# A nanobody against a fibronectin type-III domain-containing protein

The target is a fibronectin type-III domain-containing protein from Entelegynae, possibly represented here by a single domain.

Target sequence: MNNSQLFKGLVTSFADPFVVGVPGEPHSCQVTNRTSDCIYLDCESGEDGGLQQIFQLEVMSTDSDKFIANLTSRSSPNFIVCSLPPKESFILVVYAVNSKGRSKQVALHSSTLAGPAKEKGMFKSYDLIFFI

Starting nanobody: QVQLVESGGGLVQAGGSLRLSCAASGFISSNSFTHWYRQAPGKEREWVAAIEVAGGITHYADSVKGRFTISRDNAKNTVYLQMNSLKPEDTAVYYCNVFYVADYRPPRNYWGQGTQVTVSA

Backbone model:
């Protein structure tokens, strides 16, 4: 390969264009909050591989074996995923992507809380509190 | 590929205890998650507990928190569900489920055949 005279100089063409790689995987992931319909996930980014990286979150229900959501974050591996069913278990899969490829996947378990008790009488308890 | 065998079910009086086992063949991965589910007659299957193999992190449904404990013996590739203070409403078929996440492939989900737990009043 003889691209050394293209520009910028002598024999080192393109300032080592072949030292780029896929990103390192996100790490130190934690579920930082849960509601009846949302899960909050925070991770730290890995190395970007020398290229602009983005982050993907895939959410799967463990009961139904269904793919629920696929979210992209362009700045950081932090996600809020909502519109989830309550009282259900999920696997959260996170990875990074650059133009060279994608990182290994990291996975966590989380679950949604029970829904509001109004279907089961929560309004009754709440109404009693306010009537005192 | 992966086979799960539950054991330890049976008949027990209310207030009693049982320990369920889920023995897995064919994988030992830090990217796996074991769940217990249960299904009573005429009801939807519901999630009970989960353990993340890598960190031993455990999770519980509100209805069993404080009474059930999930644990793992990595040497035996077996997950346990210790069920204490059993109530008649805990009567169900209990299913083991393993969710395996490979580095670059879609996650895979495996189910056992179930073990019956019956709690008499």
């Amino acid at each position: 390969m003889n691209n050394s005279q293209l520009f910028k100089g002598l024999v080192t063409s393109f300032a080592d264009p072949f030292v780029v790689g896929v990103p390192g995987e996100p790490h130190s992931c934690q579920v930082t909050n849960r509601t009846s319909d949302c899960i909050y996930l925070d991770c730290e980014s890995g190395e970007d591989g020398g290229l602009q990286q983005i982050f993907q979150l895939e959410v799967m229900s463990t009961d139904s074996d269904k793919f629920i959501a696929n979210l992209t974050s362009r700045s950081s591996p932090n996600f809020i995923v909502c519109s989830l069913p309550p009282k259900e278990s999920f696997i959260l899969v996170v990875y990074a992507v650059n133009s060279k490829g994608r990182s290994k996947q990291v996975a966590l378990h989380s679950s949604t809380l029970a829904g509001p008790a109004k279907e089961k009488g929560m309004f009754k308890s709440y109404d009693l509190i306010f009537f005192i | 590929q992966v086979q799960l065998v539950e054991s330890g079910g049976g008949l027990v009086q209310a207030g009693g205890s049982l320990r369920l086992s889920c023995a897995a063949s064919g994988f030992i991965s830090s990217n796996s998650f074991t769940h217990w589910y249960r299904q009573a007659p005429g009801k939807e299957r519901e999630w009970v507990a989960a353990i993340e193999v890598a960190g031993g992190i455990t999770h519980y449904a509100d209805s069993v928190k404080g009474r059930f404990t999930i644990s793992r013996d990595n040497a035996k590739n077996t997950v346990y569900l210790q069920m204490n203070s059993l109530k008649p409403e805990d009567t169900a078929v209990y299913y083991c489920n393993v969710f395996y996440v490979a580095d670059y492939r879609p996650p895979r989900n495996y189910w056992g055949q179930g073990t019956q737990v019956t709690v008499s009043a």

All structures and binding effects described here are computed predictions, not measurements. Numbering runs sequentially along each chain and follows no antibody scheme.

## The site

The site spans target strands bearing M60, I91, V93, A107 and H109, with loops at T62 and D63 and from R102 to Q105. Binder F33, F99 and V101 lie on the strands, while binder W47, A50, E52 and H59 gather around target H109. The binder's framework meets target D63 through Y37 and R45, and its CDR3 follows target S103 to Q105.

Each round makes one mutation in the template, the best design so far.

## Round 1: P106->K

Given P106->K, the model expects much weaker binding, and the template keeps proline. This CDR3 residue has no stable target contact, and the variant cannot be placed reliably. Contacts do not explain the loss, although proline may help shape the loop.

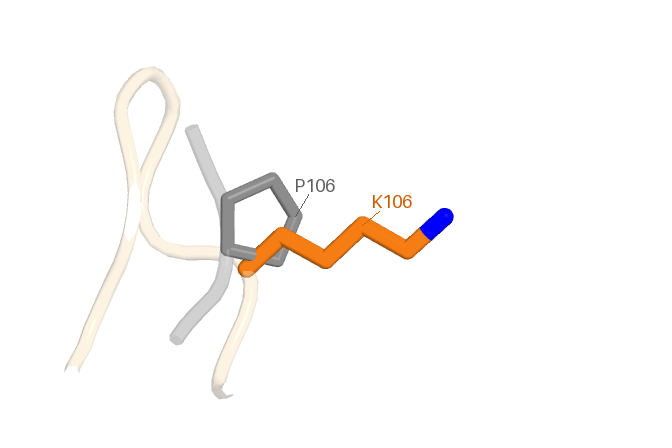
P106->K overlaid on the earlier pose, with the old side chain gray and the new one orange; target residues, blue elsewhere, are too distant to draw. These views use one predicted model apiece and draw its polar contacts as dashes; a bond that most other predictions lack is treated as absent in the text.

## Round 2: A50->D

The predicted effect of A50->D is a sharp fall in target engagement, so alanine stays. In CDR2 it rests against target H109, whereas the aspartate variant has no dependable pose. A larger, charged group may be hard to bury here.

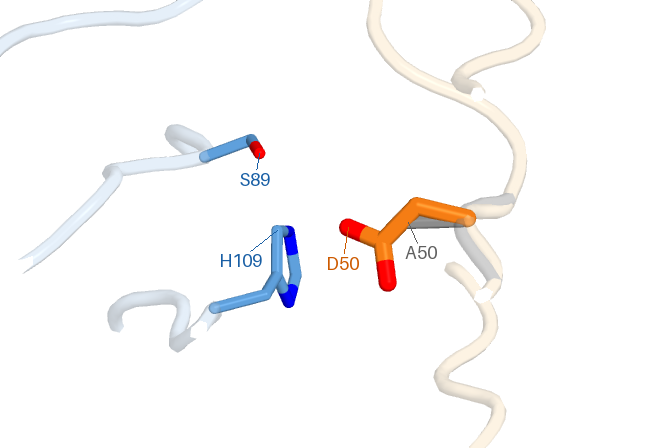
A50->D overlaid on the earlier pose, with target S89 and H109.

## Round 3: N31->L

Introducing N31->L is predicted to decrease affinity greatly, and the mutation is dropped. N31, in CDR1, makes no lasting contact with the target. With leucine the docking becomes uncertain, leaving the cause unexplained.

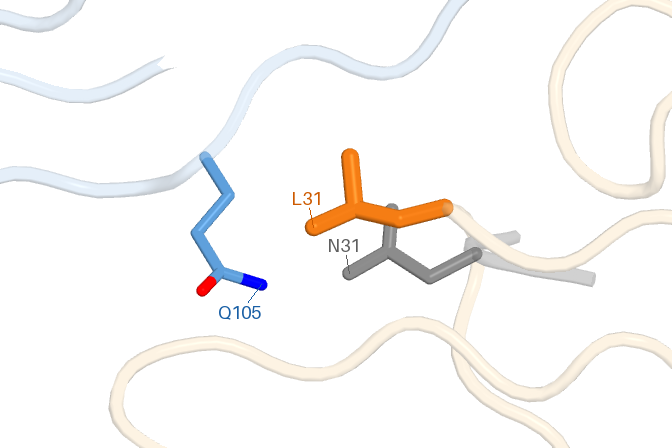
N31->L with target Q105.

## Round 4: R105->L

Given R105->L, the model expects improved binding, and the variant becomes the template. The CDR3 arginine only grazes target Q105, but leucine hydrogen-bonds to it through the binder's backbone. Removing the long, charged side chain may let the main chain settle against the target.

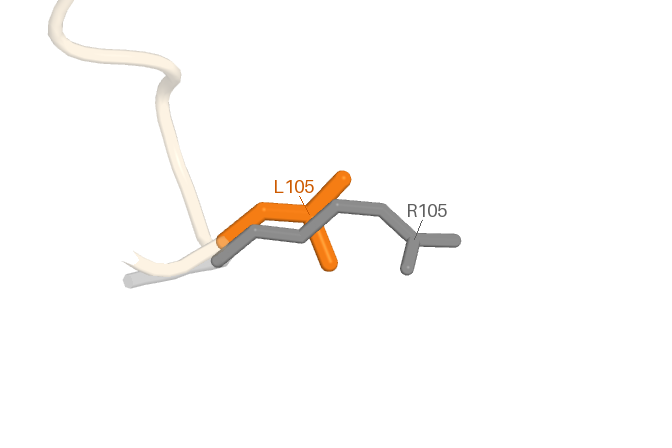
R105->L, with no target residue near enough to draw.

## Round 5: N97->F

With N97->F, computed engagement falls far below that of the template, which stands. N97 in CDR3 hydrogen-bonds to the backbone of target T62, and the variant finds no convincing pose. Phenylalanine cannot supply that bond, and its ring may also crowd the target loop.

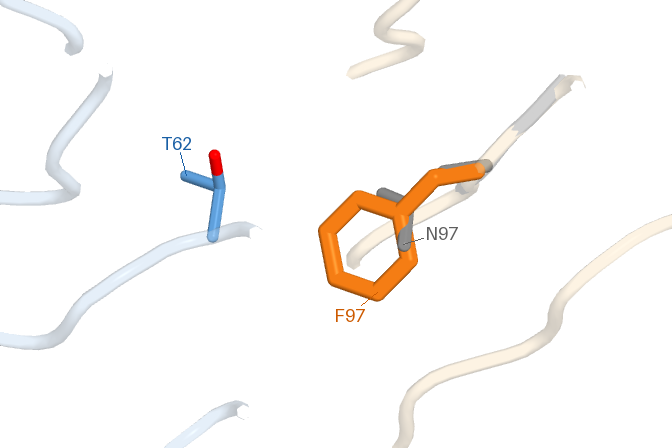
N97->F overlaid on the earlier pose, with target T62.

## Round 6: E52->H

Introducing E52->H lowers predicted affinity, so glutamate remains. In CDR2 it lies against target H109 and hydrogen-bonds to that residue's backbone, whereas histidine merely brushes target A107.

The pose shifts. Binder F33 leaves target I91, binder H35 trades packing on target T62 for a hydrogen bond to target H109, and binder Y37 moves its bond from the backbone of target D63 to that of T62. Binder N31 gains a bond to the backbone of target Q105. The new contacts apparently fail to repay those lost.

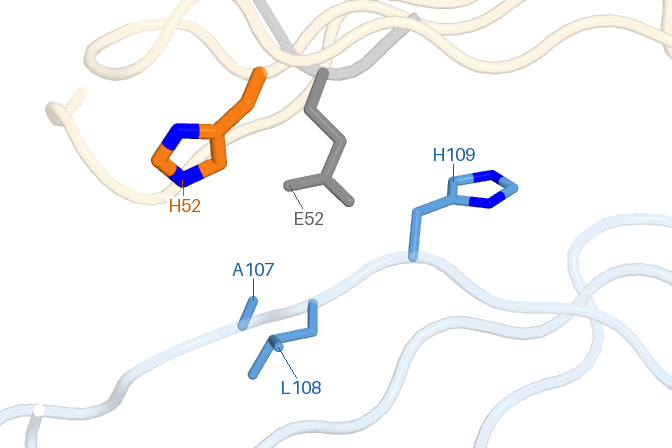
E52->H with target A107, L108 and H109.

## Round 7: A102->P

Given A102->P, the model expects stronger binding, and proline joins L105 in the template. The backbone at this CDR3 position hydrogen-bonds to target Q105 both before and after, while neighboring binder V101 recovers the packing on target V93 seen at the start. Proline restricts backbone rotation and may hold the loop in a shape that fits.

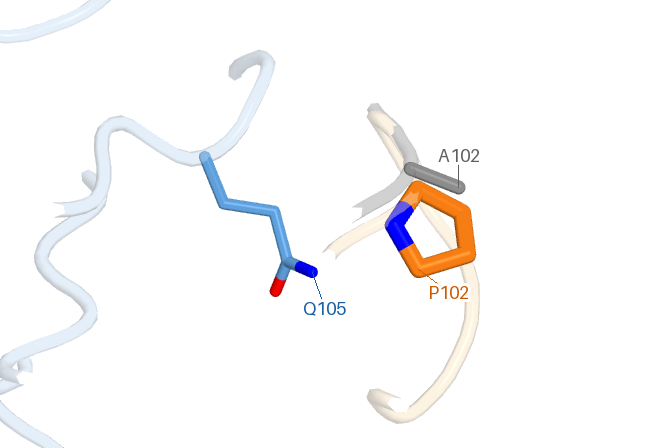
A102->P with target Q105.

## Round 8: N109->Q

Modelled engagement with N109->Q is comparable to that of the template, which is retained. Both amides hydrogen-bond from CDR3 to the backbone of target T62, suggesting room for the extra methylene.

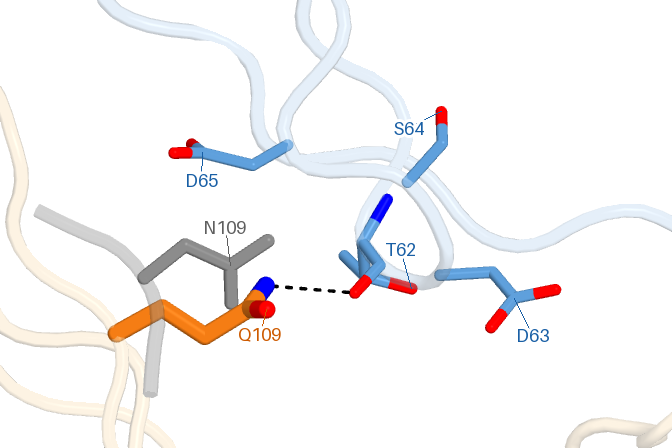
N109->Q with target T62, D63, S64 and D65.

## Round 9: E52->R

Introducing E52->R cuts predicted affinity steeply, and the template is unchanged. Arginine gives up glutamate's hold on target H109 and only skims target A107. Binder Y37 and R45 lose their contacts with target D63, although new hydrogen bonds link binder N31 to the backbone of target Q105 and binder N109 to target D65. Both replacements at binder position 52 forfeit the bond to the target backbone, suggesting that a carboxylate acceptor suits it better.

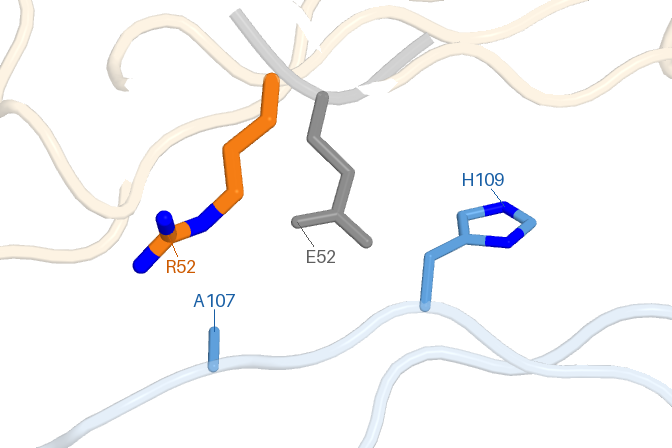
E52->R with target A107 and H109.

## Round 10: N109->Y

Given N109->Y, the model expects essentially unaltered binding, so asparagine stays. Tyrosine exchanges the bond to the backbone of target T62 for packing and a hydrogen bond with target D65. Binder F99 also reaches target D65, while binder V101 slips off target V93. Gains and losses appear to balance.

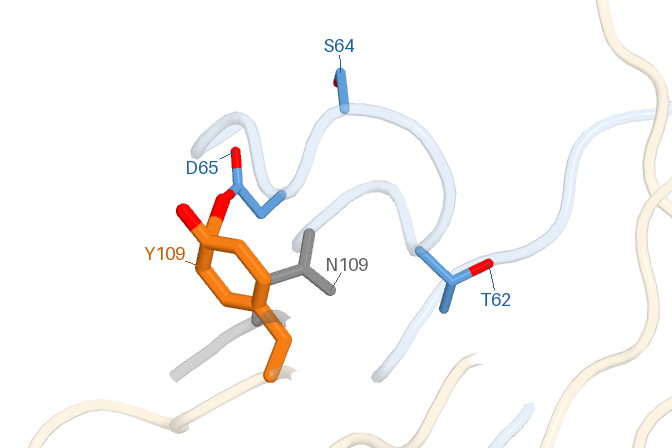
N109->Y with target T62, S64 and D65.

## Round 11: Y104->N

The predicted effect of Y104->N is greatly reduced engagement, and tyrosine is kept. This CDR3 residue lies against target S103 and K104, whereas asparagine makes only glancing contact along target R102 to Q105. The small amide probably cannot replace the ring's broad packing surface.

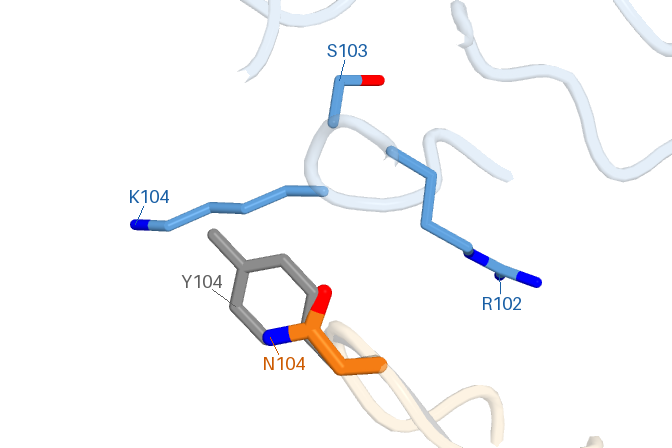
Y104->N with target R102, S103 and K104.

## Round 12: H59->L

Introducing H59->L causes a large loss of computed affinity, so it is not carried forward. The CDR2 histidine sits against target H109, and with leucine no reliable arrangement emerges. A branched aliphatic group seems a poor substitute for a flat, polar ring.

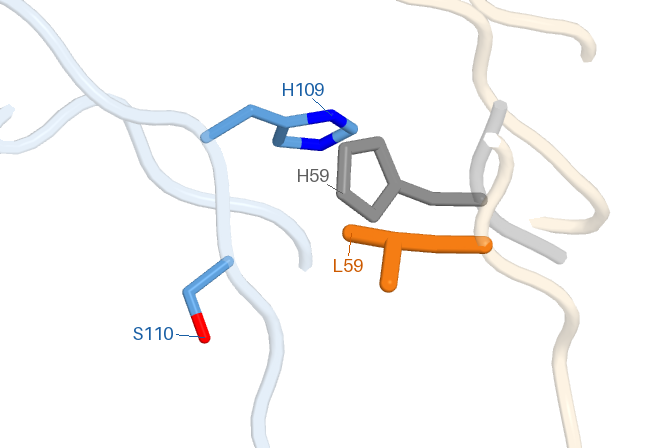
H59->L with target H109 and S110.

## Round 13: H59->E

Given H59->E, the model expects severely diminished binding, and histidine again remains. Glutamate preserves the packing on target H109 and even adds a hydrogen bond to it. Elsewhere, binder R45 loses its salt bridge to target D63, binder N109 switches its bond from target T62 to D65, and binder N31 bonds to the backbone of target Q105. These exchanges do not clearly explain so large a loss, but together with the leucine result they suggest that the ring itself matters.

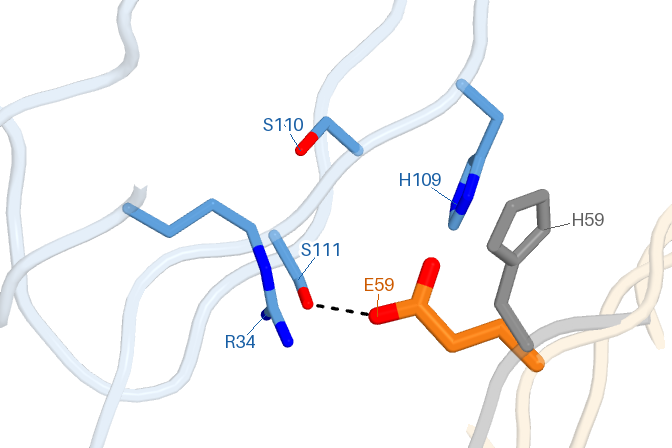
H59->E with target R34, H109, S110 and S111.

## Round 14: N109->S

With N109->S, predicted engagement is about level with that of the template, which stays. Serine loses the bond to the backbone of target T62 and scarcely reaches target D65. The salt bridge from binder R45 to target D63 also goes, while binder Y37 gains hydrogen bonds to target D63 and the backbone of target T62. Neither lost contact appears indispensable, perhaps because the new bonds compensate.

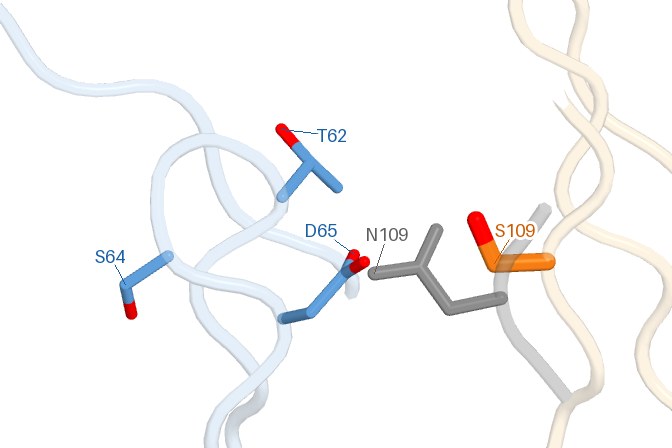
N109->S with target T62, S64 and D65.

## Round 15: F33->E

Introducing F33->E is predicted to weaken affinity drastically, and the template keeps phenylalanine. Its CDR1 ring covers target I91, A107, L108 and H109. Glutamate holds no consistent contact, and the binder adopts a different pose, probably because this largely nonpolar patch offers little to offset burying a charge.

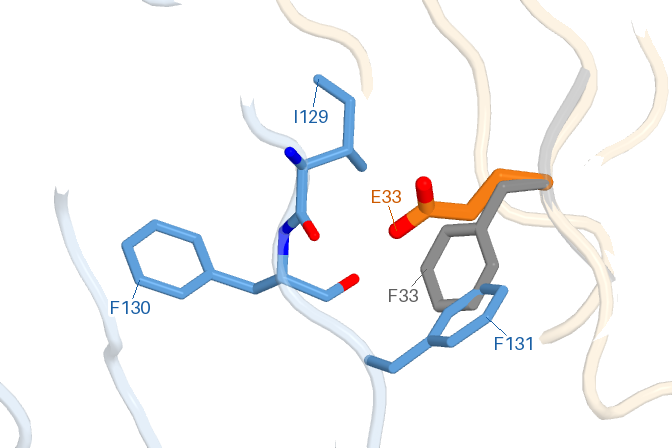
F33->E, with the earlier binder overlaid on the new pose beside target I129, F130 and F131.

## Round 16: L105->G

Given L105->G, the model expects tighter binding, and glycine enters the template. The hydrogen bond from the binder's backbone to target Q105 persists, so contacts alone do not explain the gain. The progression from arginine through leucine to glycine suggests that this position works through its main chain and benefits from less bulk or more torsional freedom.

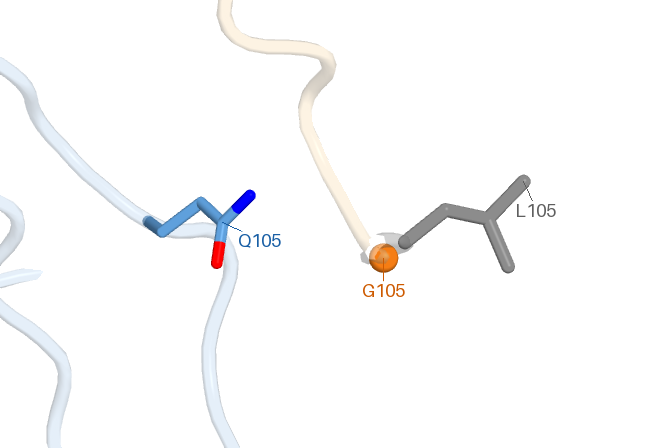
L105->G with target Q105.

## The resulting design

Best design overall: QVQLVESGGGLVQAGGSLRLSCAASGFISSNSFTHWYRQAPGKEREWVAAIEVAGGITHYADSVKGRFTISRDNAKNTVYLQMNSLKPEDTAVYYCNVFYVPDYGPPRNYWGQGTQVTVSA

It differs from the start by A102->P/R105->G, the latter reached by way of leucine. Its predicted binding is far better than that of the starting nanobody, with moderate confidence in the modelled interface. Binder P102, D103 and G105 all hydrogen-bond through their backbones to target Q105, and binder D103 forms a salt bridge with target K104.

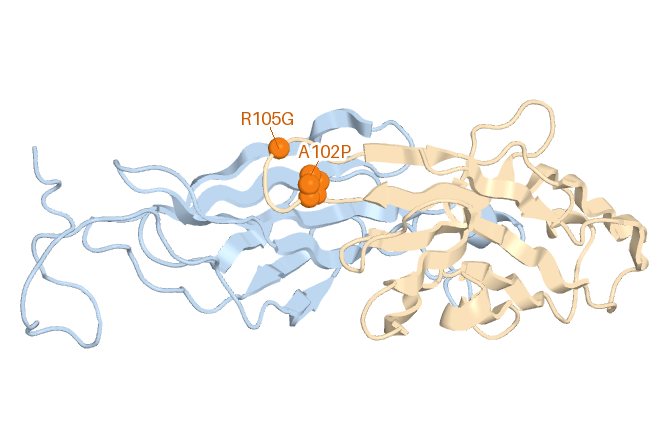
The whole final complex, with the target pale blue, the binder pale orange and A102->P/R105->G marked by orange spheres.

## What this target wants from a binder

The predictions favor nonpolar cover for the target strands, supplied by binder F33 along with the untested F99 and V101. Around target H109 they favor a small residue at binder position 50 and histidine at 59. Glutamate is preferred to histidine or arginine at binder position 52, although it is not among the final contacts. Near target T62 they favor the small amide of binder N97, while binder position 109 accepts asparagine, glutamine, tyrosine or serine about equally.

Along target S103 to Q105, the favored CDR3 offers backbone hydrogen bonds, with proline at 102, an aromatic ring at 104 and glycine at 105. The predictions argue against acidic residues at binder positions 33, 50 and 59, leucine at 59 and a bulky ring at 97. They also favor keeping binder N31 and P106, since a residue without a steady target contact can still be costly to replace.